The target is a bacterial cupin domain-containing protein.

Target sequence: MHYVRIFNDEAGESHFEDVHLAEVVSPPEQGVAELTLSDPVAVDRAIFVSLPGDAQAPDWHTAPRRQFVVVLDGGVRIEVSDGEVRDLPPGSVVLVEDTIGRGHVTEYVAGPRRVMLIPLEADQ

Starting nanobody, numbered sequentially along its chain: QVQLQESGGGLVQAGGSLRLSCAASERLLDIKAMGWFRQGPGKEREFAAAINLLFNMTYYADSVKGRFTISRDNDKNTVYLQMNSLKPDDTAVYYCAATKYYSGRSPRGEEDYDYWGQGTQVTVSS

Predicted starting complex, target first:
């Protein structure tokens, strides 16, 4: 299990990273197959967002806070300040943590778009 | 009901700087956008700057772009307007506004906002 992370280095430049979750195997019980689970992540809430087809793609901006972005449908292309570009189709999970510097820029590549925002608890 | 309290207004000479603050009674996580409008002597109230708090996108009127910067502090439930290179034409009462509605478009109109502060006076002398 993994997700994409956008973060700042010490100079404030934003980068992508692939984060691999530590996996715990749950033993089978009562007809339930063996499961592979992550450790839990403490979050504040889920926010479901539906972007209309004429929504403007944002210019360069920083993350508003540490949060997961789950792409539910549509798709986005994101460039970070080091110049790396990634396509994030439906099913992509991104942790945005680039709260300083230039941040990142988004291009909408398919629509309509739905995302779920999941802010982390403070100081995690 | 979001209550908004502006502060940081005052008298400054042309070329100077001021920072306005707008403290909200709720967490910024619970607010979709906040903005600043201004009303100069004998003029209608006009858009100055806004921030979409869901995605941290910022918007500026052409007359202030490059001189004003809107920012946020989530821990203090506060949005700031840093005003640099001030001109006499920037003299106005500055109003903070907020909304819990996200349209997906830039929130530049007074009609986009449900909650308003009382305003703070900014005076830029020659």

Every structure and binding outcome here is a computer prediction, and none comes from an experiment.

## Round 1: K32 and T58

The nanobody's K32, in CDR1, and T58, in CDR2, make no steady contact with the target. What does K32->V + T58->I do to binding?

Predicted binding improves, and this variant becomes the incumbent, the best design so far and the base for further swaps. Neither new side chain makes steady contact either, so the contacts don't explain the gain, and neither swap can claim it alone.

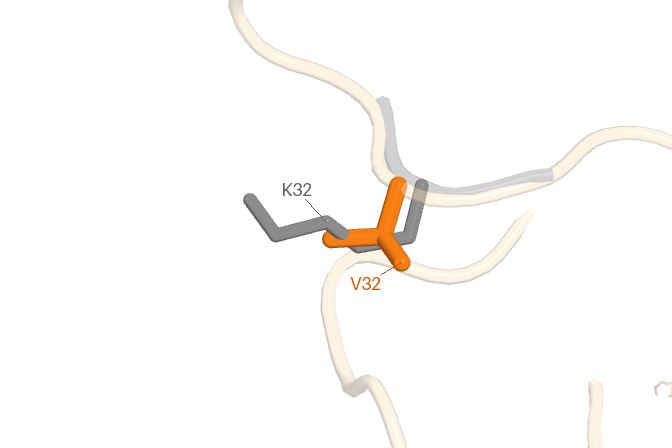
K32->V with no target residue near enough to draw; close-ups show the old side chain in gray, the new one in orange and target residues in blue. Throughout, dashed lines are the polar contacts of just the one model drawn; a bond that most other predictions lack is treated as absent in the text.

## Round 2: L54

L54, in CDR2, rests against the target's L117 and hydrogen-bonds through its backbone to Q67. Does the L54->Y variant hold the target more tightly?

Seemingly not: its predicted grip is far looser, and the swap is dropped. The variant has no reliably modelled binding position. Tyrosine's rigid, hydroxyl-tipped ring may be too much for a spot that fits leucine.

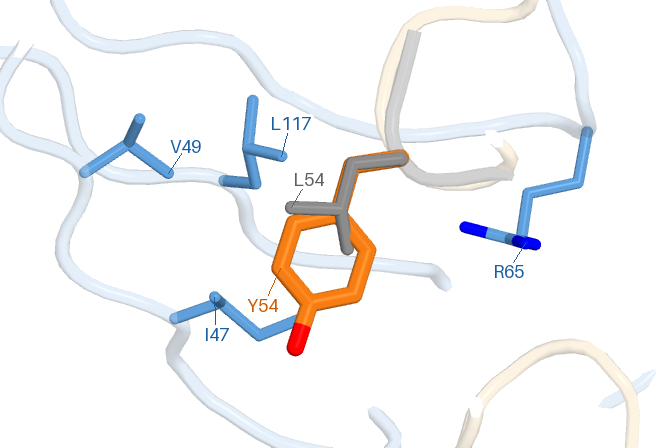
L54->Y with the target's I47, V49, R65 and L117.

## Round 3: L29

L29, in CDR1, nestles among the target's D44, R45, R65 and P119. Is L29->Y tolerated without loss of affinity?

No, predicted affinity falls sharply, so leucine stays. No dependable complex emerges. Charged residues have greasy stems, and leucine probably fits between those and the proline in a way a longer, flat ring cannot.

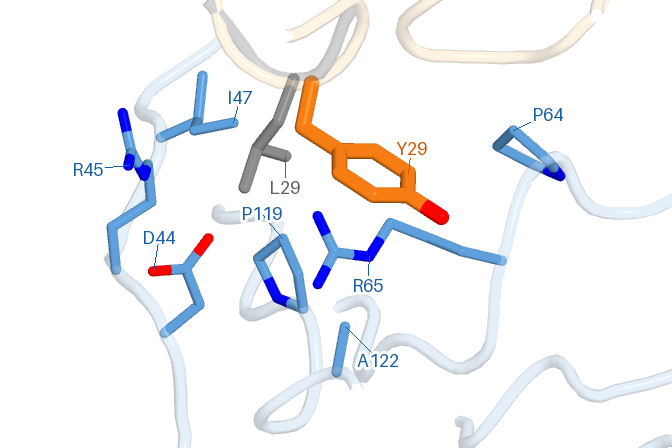
L29->Y with target residues including D44, R45, R65 and P119.

## Round 4: N56

N56, in CDR2, hydrogen-bonds to both the backbone and the side chain of the target's T62, and lies against A63 and P64. True or false: N56->I strengthens binding?

False. Predicted binding is much weaker, the placement becomes uncertain, and the incumbent stands. Isoleucine is close to asparagine in size, but its side chain cannot form hydrogen bonds, which is the likely problem.

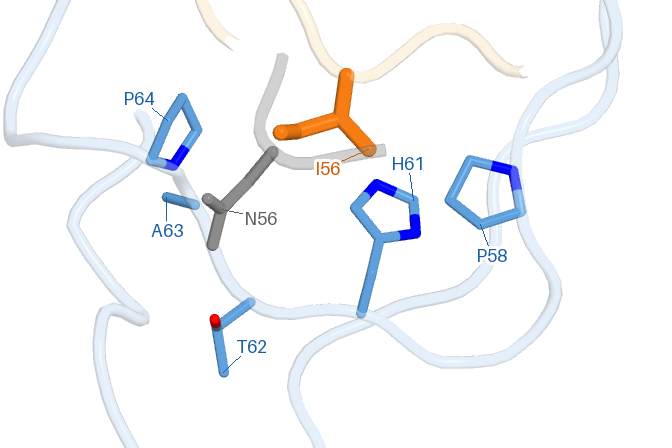
N56->I beside the target's H61, T62, A63 and P64.

## Round 5: L29 and D30

Next to L29 and its niche of target residues D44, R45, R65 and P119, the nanobody's D30 forms a salt bridge with R45. How does L29->W + D30->R affect binding?

Predicted binding is greatly reduced, and both swaps are discarded. The modelled complex is unreliable. Either could be responsible: tryptophan is even bulkier than the tyrosine tried at 29, and arginine puts a positive charge where the target's R45 had a negative partner.

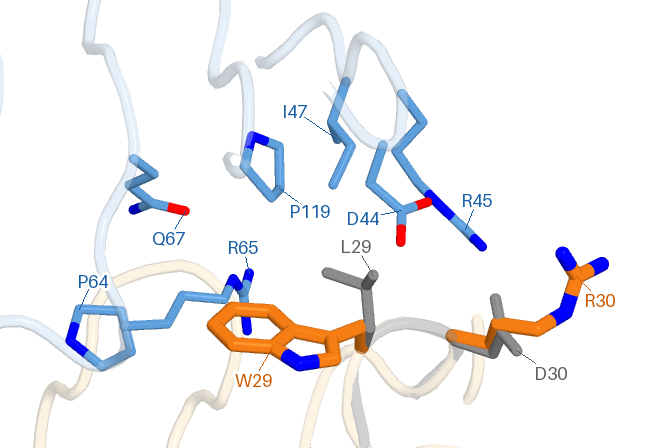
L29->W + D30->R laid onto the incumbent's pose, with target residues including D44, R45, R65 and P119.

## Round 6: Y102

Y102, in CDR3, leans on the target's V49 and L51. Does Y102->F give a tighter hold?

Seemingly not; the predicted grip stays similar, and the incumbent keeps its place. Phenylalanine touches the same two residues, suggesting that the ring does the work on this hydrophobic patch and the hydroxyl adds little.

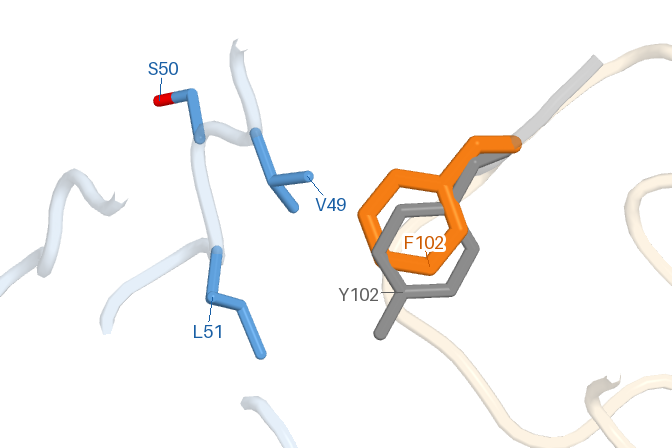
Y102->F with the target's V49, S50 and L51.

## Round 7: N56

The incumbent's N56 has its two hydrogen bonds to the target's T62, along with contacts to A63 and P64. Can it take N56->A without losing affinity?

No, much of the predicted affinity is lost, and asparagine stays. The variant cannot be placed with any certainty. Alanine is too small to crowd anything, so the missing hydrogen bonds and packing look like the cause.

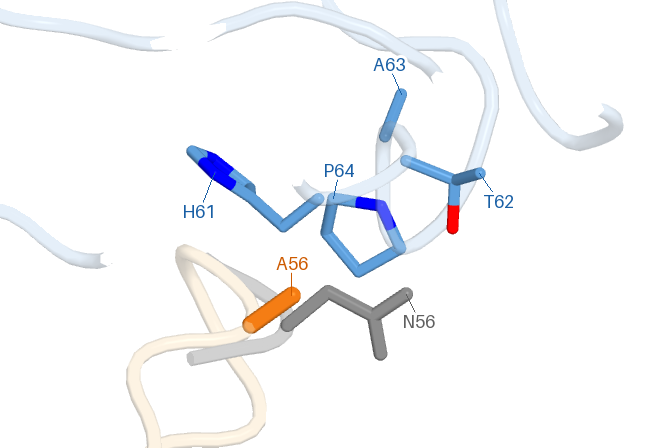
N56->A beside the target's H61, T62, A63 and P64.

## Round 8: L53

L53, in CDR2, hydrogen-bonds through its backbone to the target's R65. True or false: L53->V makes binding stronger?

False; computed binding gets far weaker, and the swap is set aside. The backbone bond survives, but neighbouring L54 loses its contact with the target's L117. Valine branches right next to the backbone and may nudge the loop out of shape.

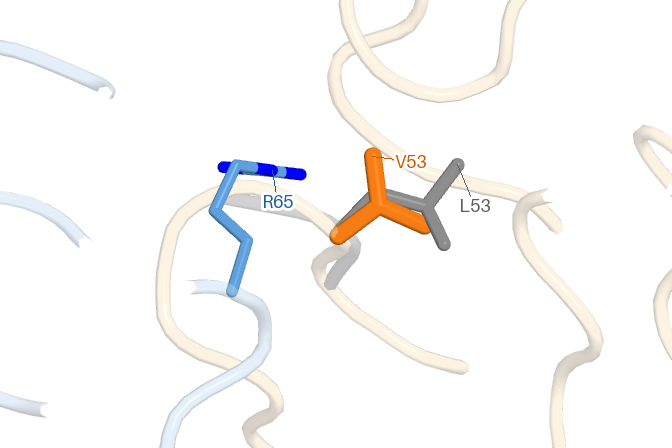
L53->V with the target's R65.

## Round 9: L54 and F55

While L54 meets the target's Q67 and L117, its CDR2 neighbour F55 sits against V49, V115 and L117. What comes of L54->Y + F55->R?

Predicted binding drops steeply, with no trustworthy arrangement of the two proteins, and the incumbent stays. A charge is probably unwelcome among those hydrophobic strand residues, but L54->Y does similar damage alone, so the arginine's own effect is unknown.

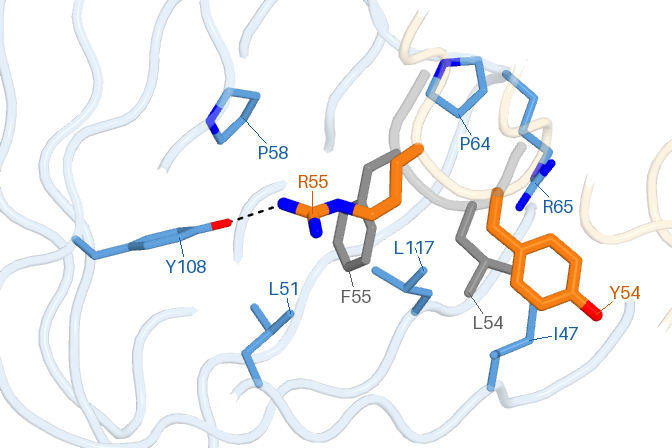
L54->Y + F55->R with target residues including I47, L51, R65 and L117.

## Round 10: F55

F55->Y adds only a hydroxyl to the ring that contacts the target's V49, V115 and L117. Does this variant hold on more tightly?

Apparently not: the modelled grip loosens greatly, so phenylalanine remains. Tyrosine merely grazes those three residues, along with L51, H61, T62 and P64. The hydroxyl likely finds neither room nor a good partner here, keeping the ring from settling in.

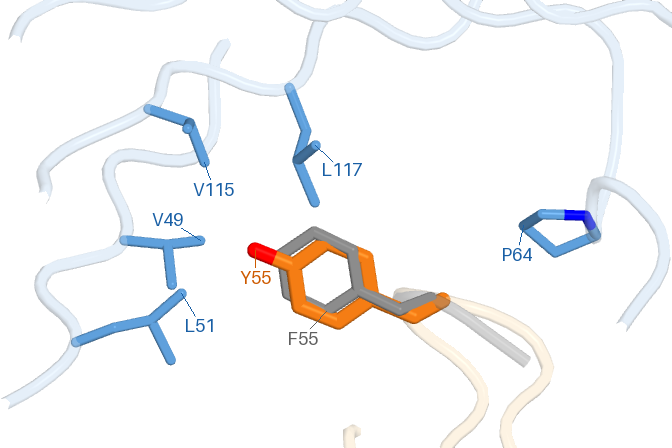
F55->Y with the target's V49, L51, P64, V115 and L117.

## Round 11: N56

N56->T offers a polar replacement for the amide that bonds to the target's T62 and sits by A63 and P64. Is it tolerated?

No, predicted affinity falls a long way, and the swap is not kept. No convincing bound structure appears. Polarity alone seems insufficient, as threonine's shorter reach and single hydroxyl probably cannot reproduce both hydrogen bonds.

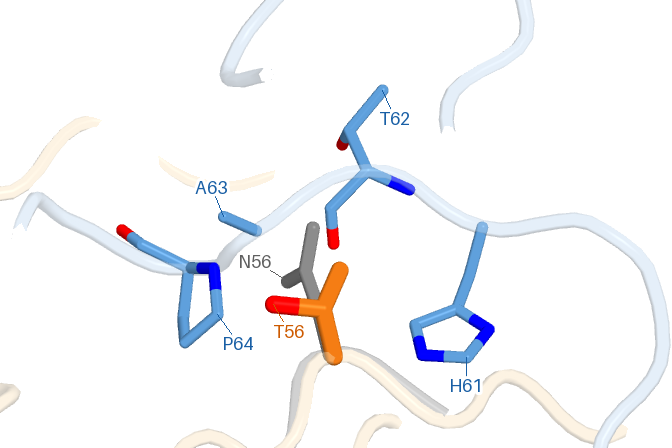
N56->T laid onto the incumbent's pose, beside the target's H61, T62, A63 and P64.

## Round 12: Y102

Y102 still rests on the target's V49 and L51. True or false: Y102->W strengthens binding?

True, predicted binding improves, and this is the new incumbent. Tryptophan keeps the contact with L51 but loses the one with V49, so the contacts alone don't account for the gain. Its broader ring may cover the leucine better.

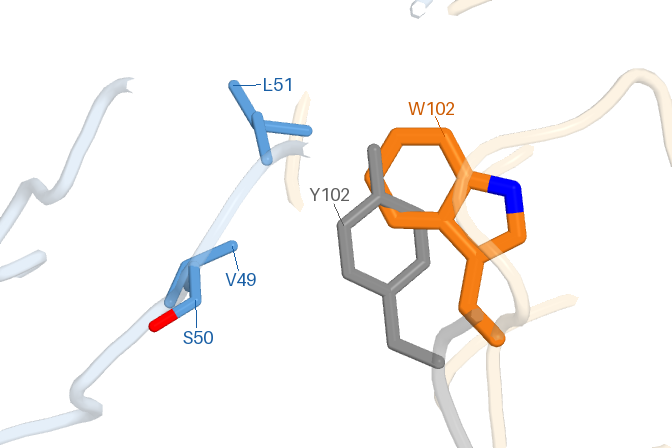
Y102->W with the target's V49, S50 and L51.

## Round 13: M57

M57, in CDR2, touches the target's P58. What does M57->W mean for binding?

Predicted binding is enhanced, and the variant takes over as incumbent. Tryptophan spreads along the target's A55, Q56, A57, P58 and H61, while the nanobody's Y59 also comes to rest on P58. Aromatic rings pair well with proline, and the wider coverage of this loop plausibly explains the gain.

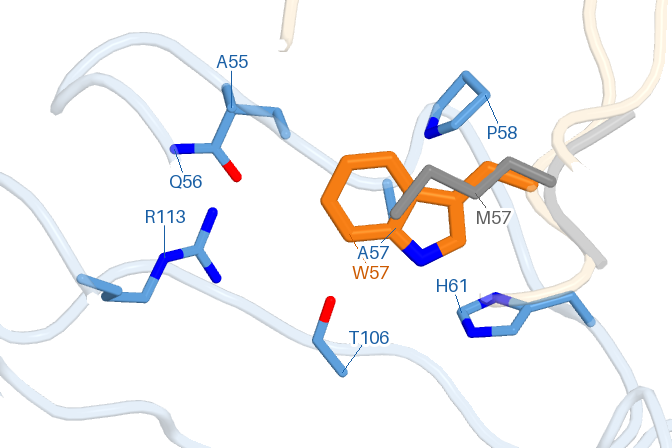
M57->W with target residues including A55, Q56, A57, P58 and H61.

## Round 14: I58 and G104

In this incumbent, I58 of CDR2 just brushes the target's P58, and G104 of CDR3 skims P52 and A55. Does I58->F + G104->V tighten the hold?

Seemingly not; the predicted grip loosens, and neither swap is kept. Phenylalanine gains contact with the target's H61 and valine only grazes D54, while the nanobody's L54 comes away from L117. The added bulk may shift the binder off that contact, though either swap could be the cause.

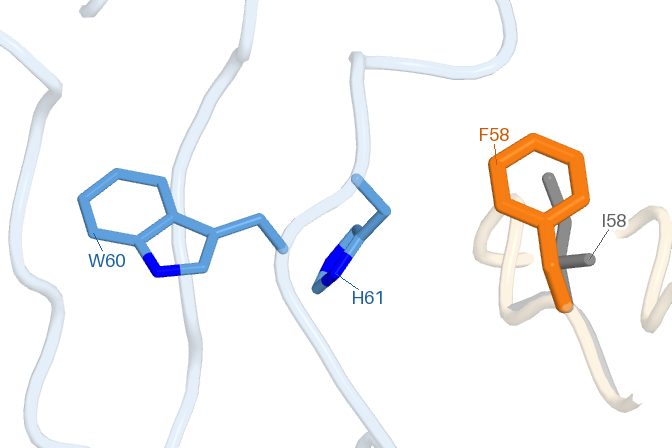
I58->F with the target's W60 and H61.

## Round 15: N56 and R105

N56 bonds to the target's T62 and touches A63 and P64, while R105, in CDR3, forms a salt bridge with D54. Is N56->Y + R105->L tolerated without loss of affinity?

No, predicted affinity is far lower, and the incumbent holds. Tyrosine lies against T62 and P64 without the hydrogen bonds, and leucine hardly reaches D54. The framework's R72 gains a hydrogen bond to the backbone of the target's P64 and escapes the like charge of R65, apparently too little to compensate. The lost bonds to T62 and the lost salt bridge may both matter.

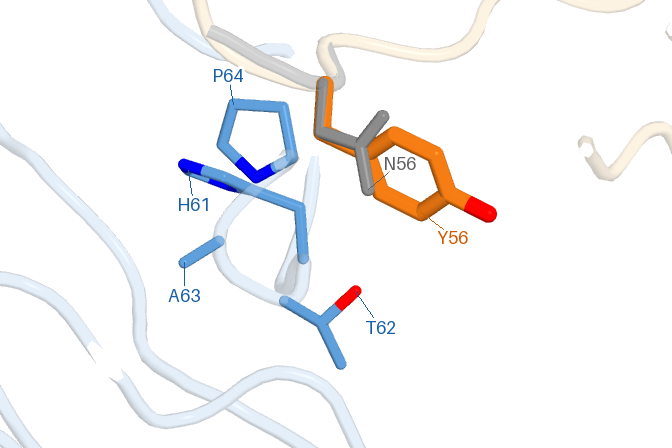
N56->Y beside the target's H61, T62, A63 and P64.

## What this target wants

The best design overall comes from round 13 and carries K32->V + M57->W + T58->I + Y102->W. It is predicted to bind far better than the starting nanobody, with a confidently modelled interface.

Final sequence: QVQLQESGGGLVQAGGSLRLSCAASERLLDIVAMGWFRQGPGKEREFAAAINLLFNWIYYADSVKGRFTISRDNDKNTVYLQMNSLKPDDTAVYYCAATKYWSGRSPRGEEDYDYWGQGTQVTVSS

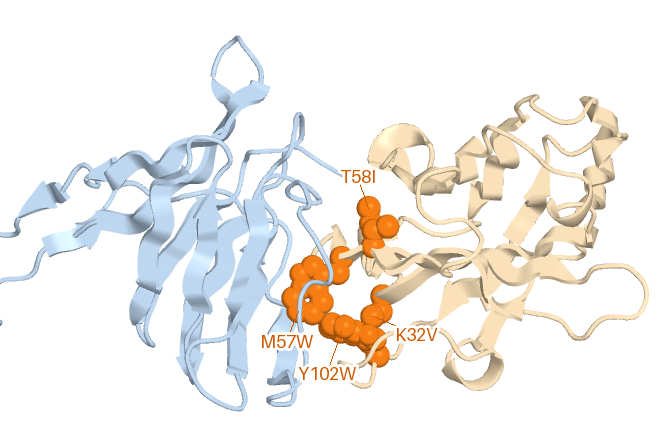
The whole final complex, with the target in pale blue, the nanobody in pale orange and side chains that differ from the start as orange spheres.

The predictions favor leaving the heart of CDR2 intact: leucine at 53, leucine at 54 against the target's L117, phenylalanine at 55 on V49, L51, V115 and L117, and asparagine at 56 for its two hydrogen bonds to T62. Even valine at 53, tyrosine at 55 or threonine at 56 is costly.

They also favor leucine at 29 in CDR1, and avoiding large aromatics there and at 54. The best design keeps salt bridges from its R27, D30 and R105 to the target's D44, R45 and D54 respectively, plus framework contacts from R72 and N74 to P64, though none is tested alone.

Extra size is favored at two positions: tryptophan at 57, along the target's loop around P58, and tryptophan at 102, over L51. Valine at 32 and isoleucine at 58 are favored as a pair, while enlarging 58 and 104 together is not.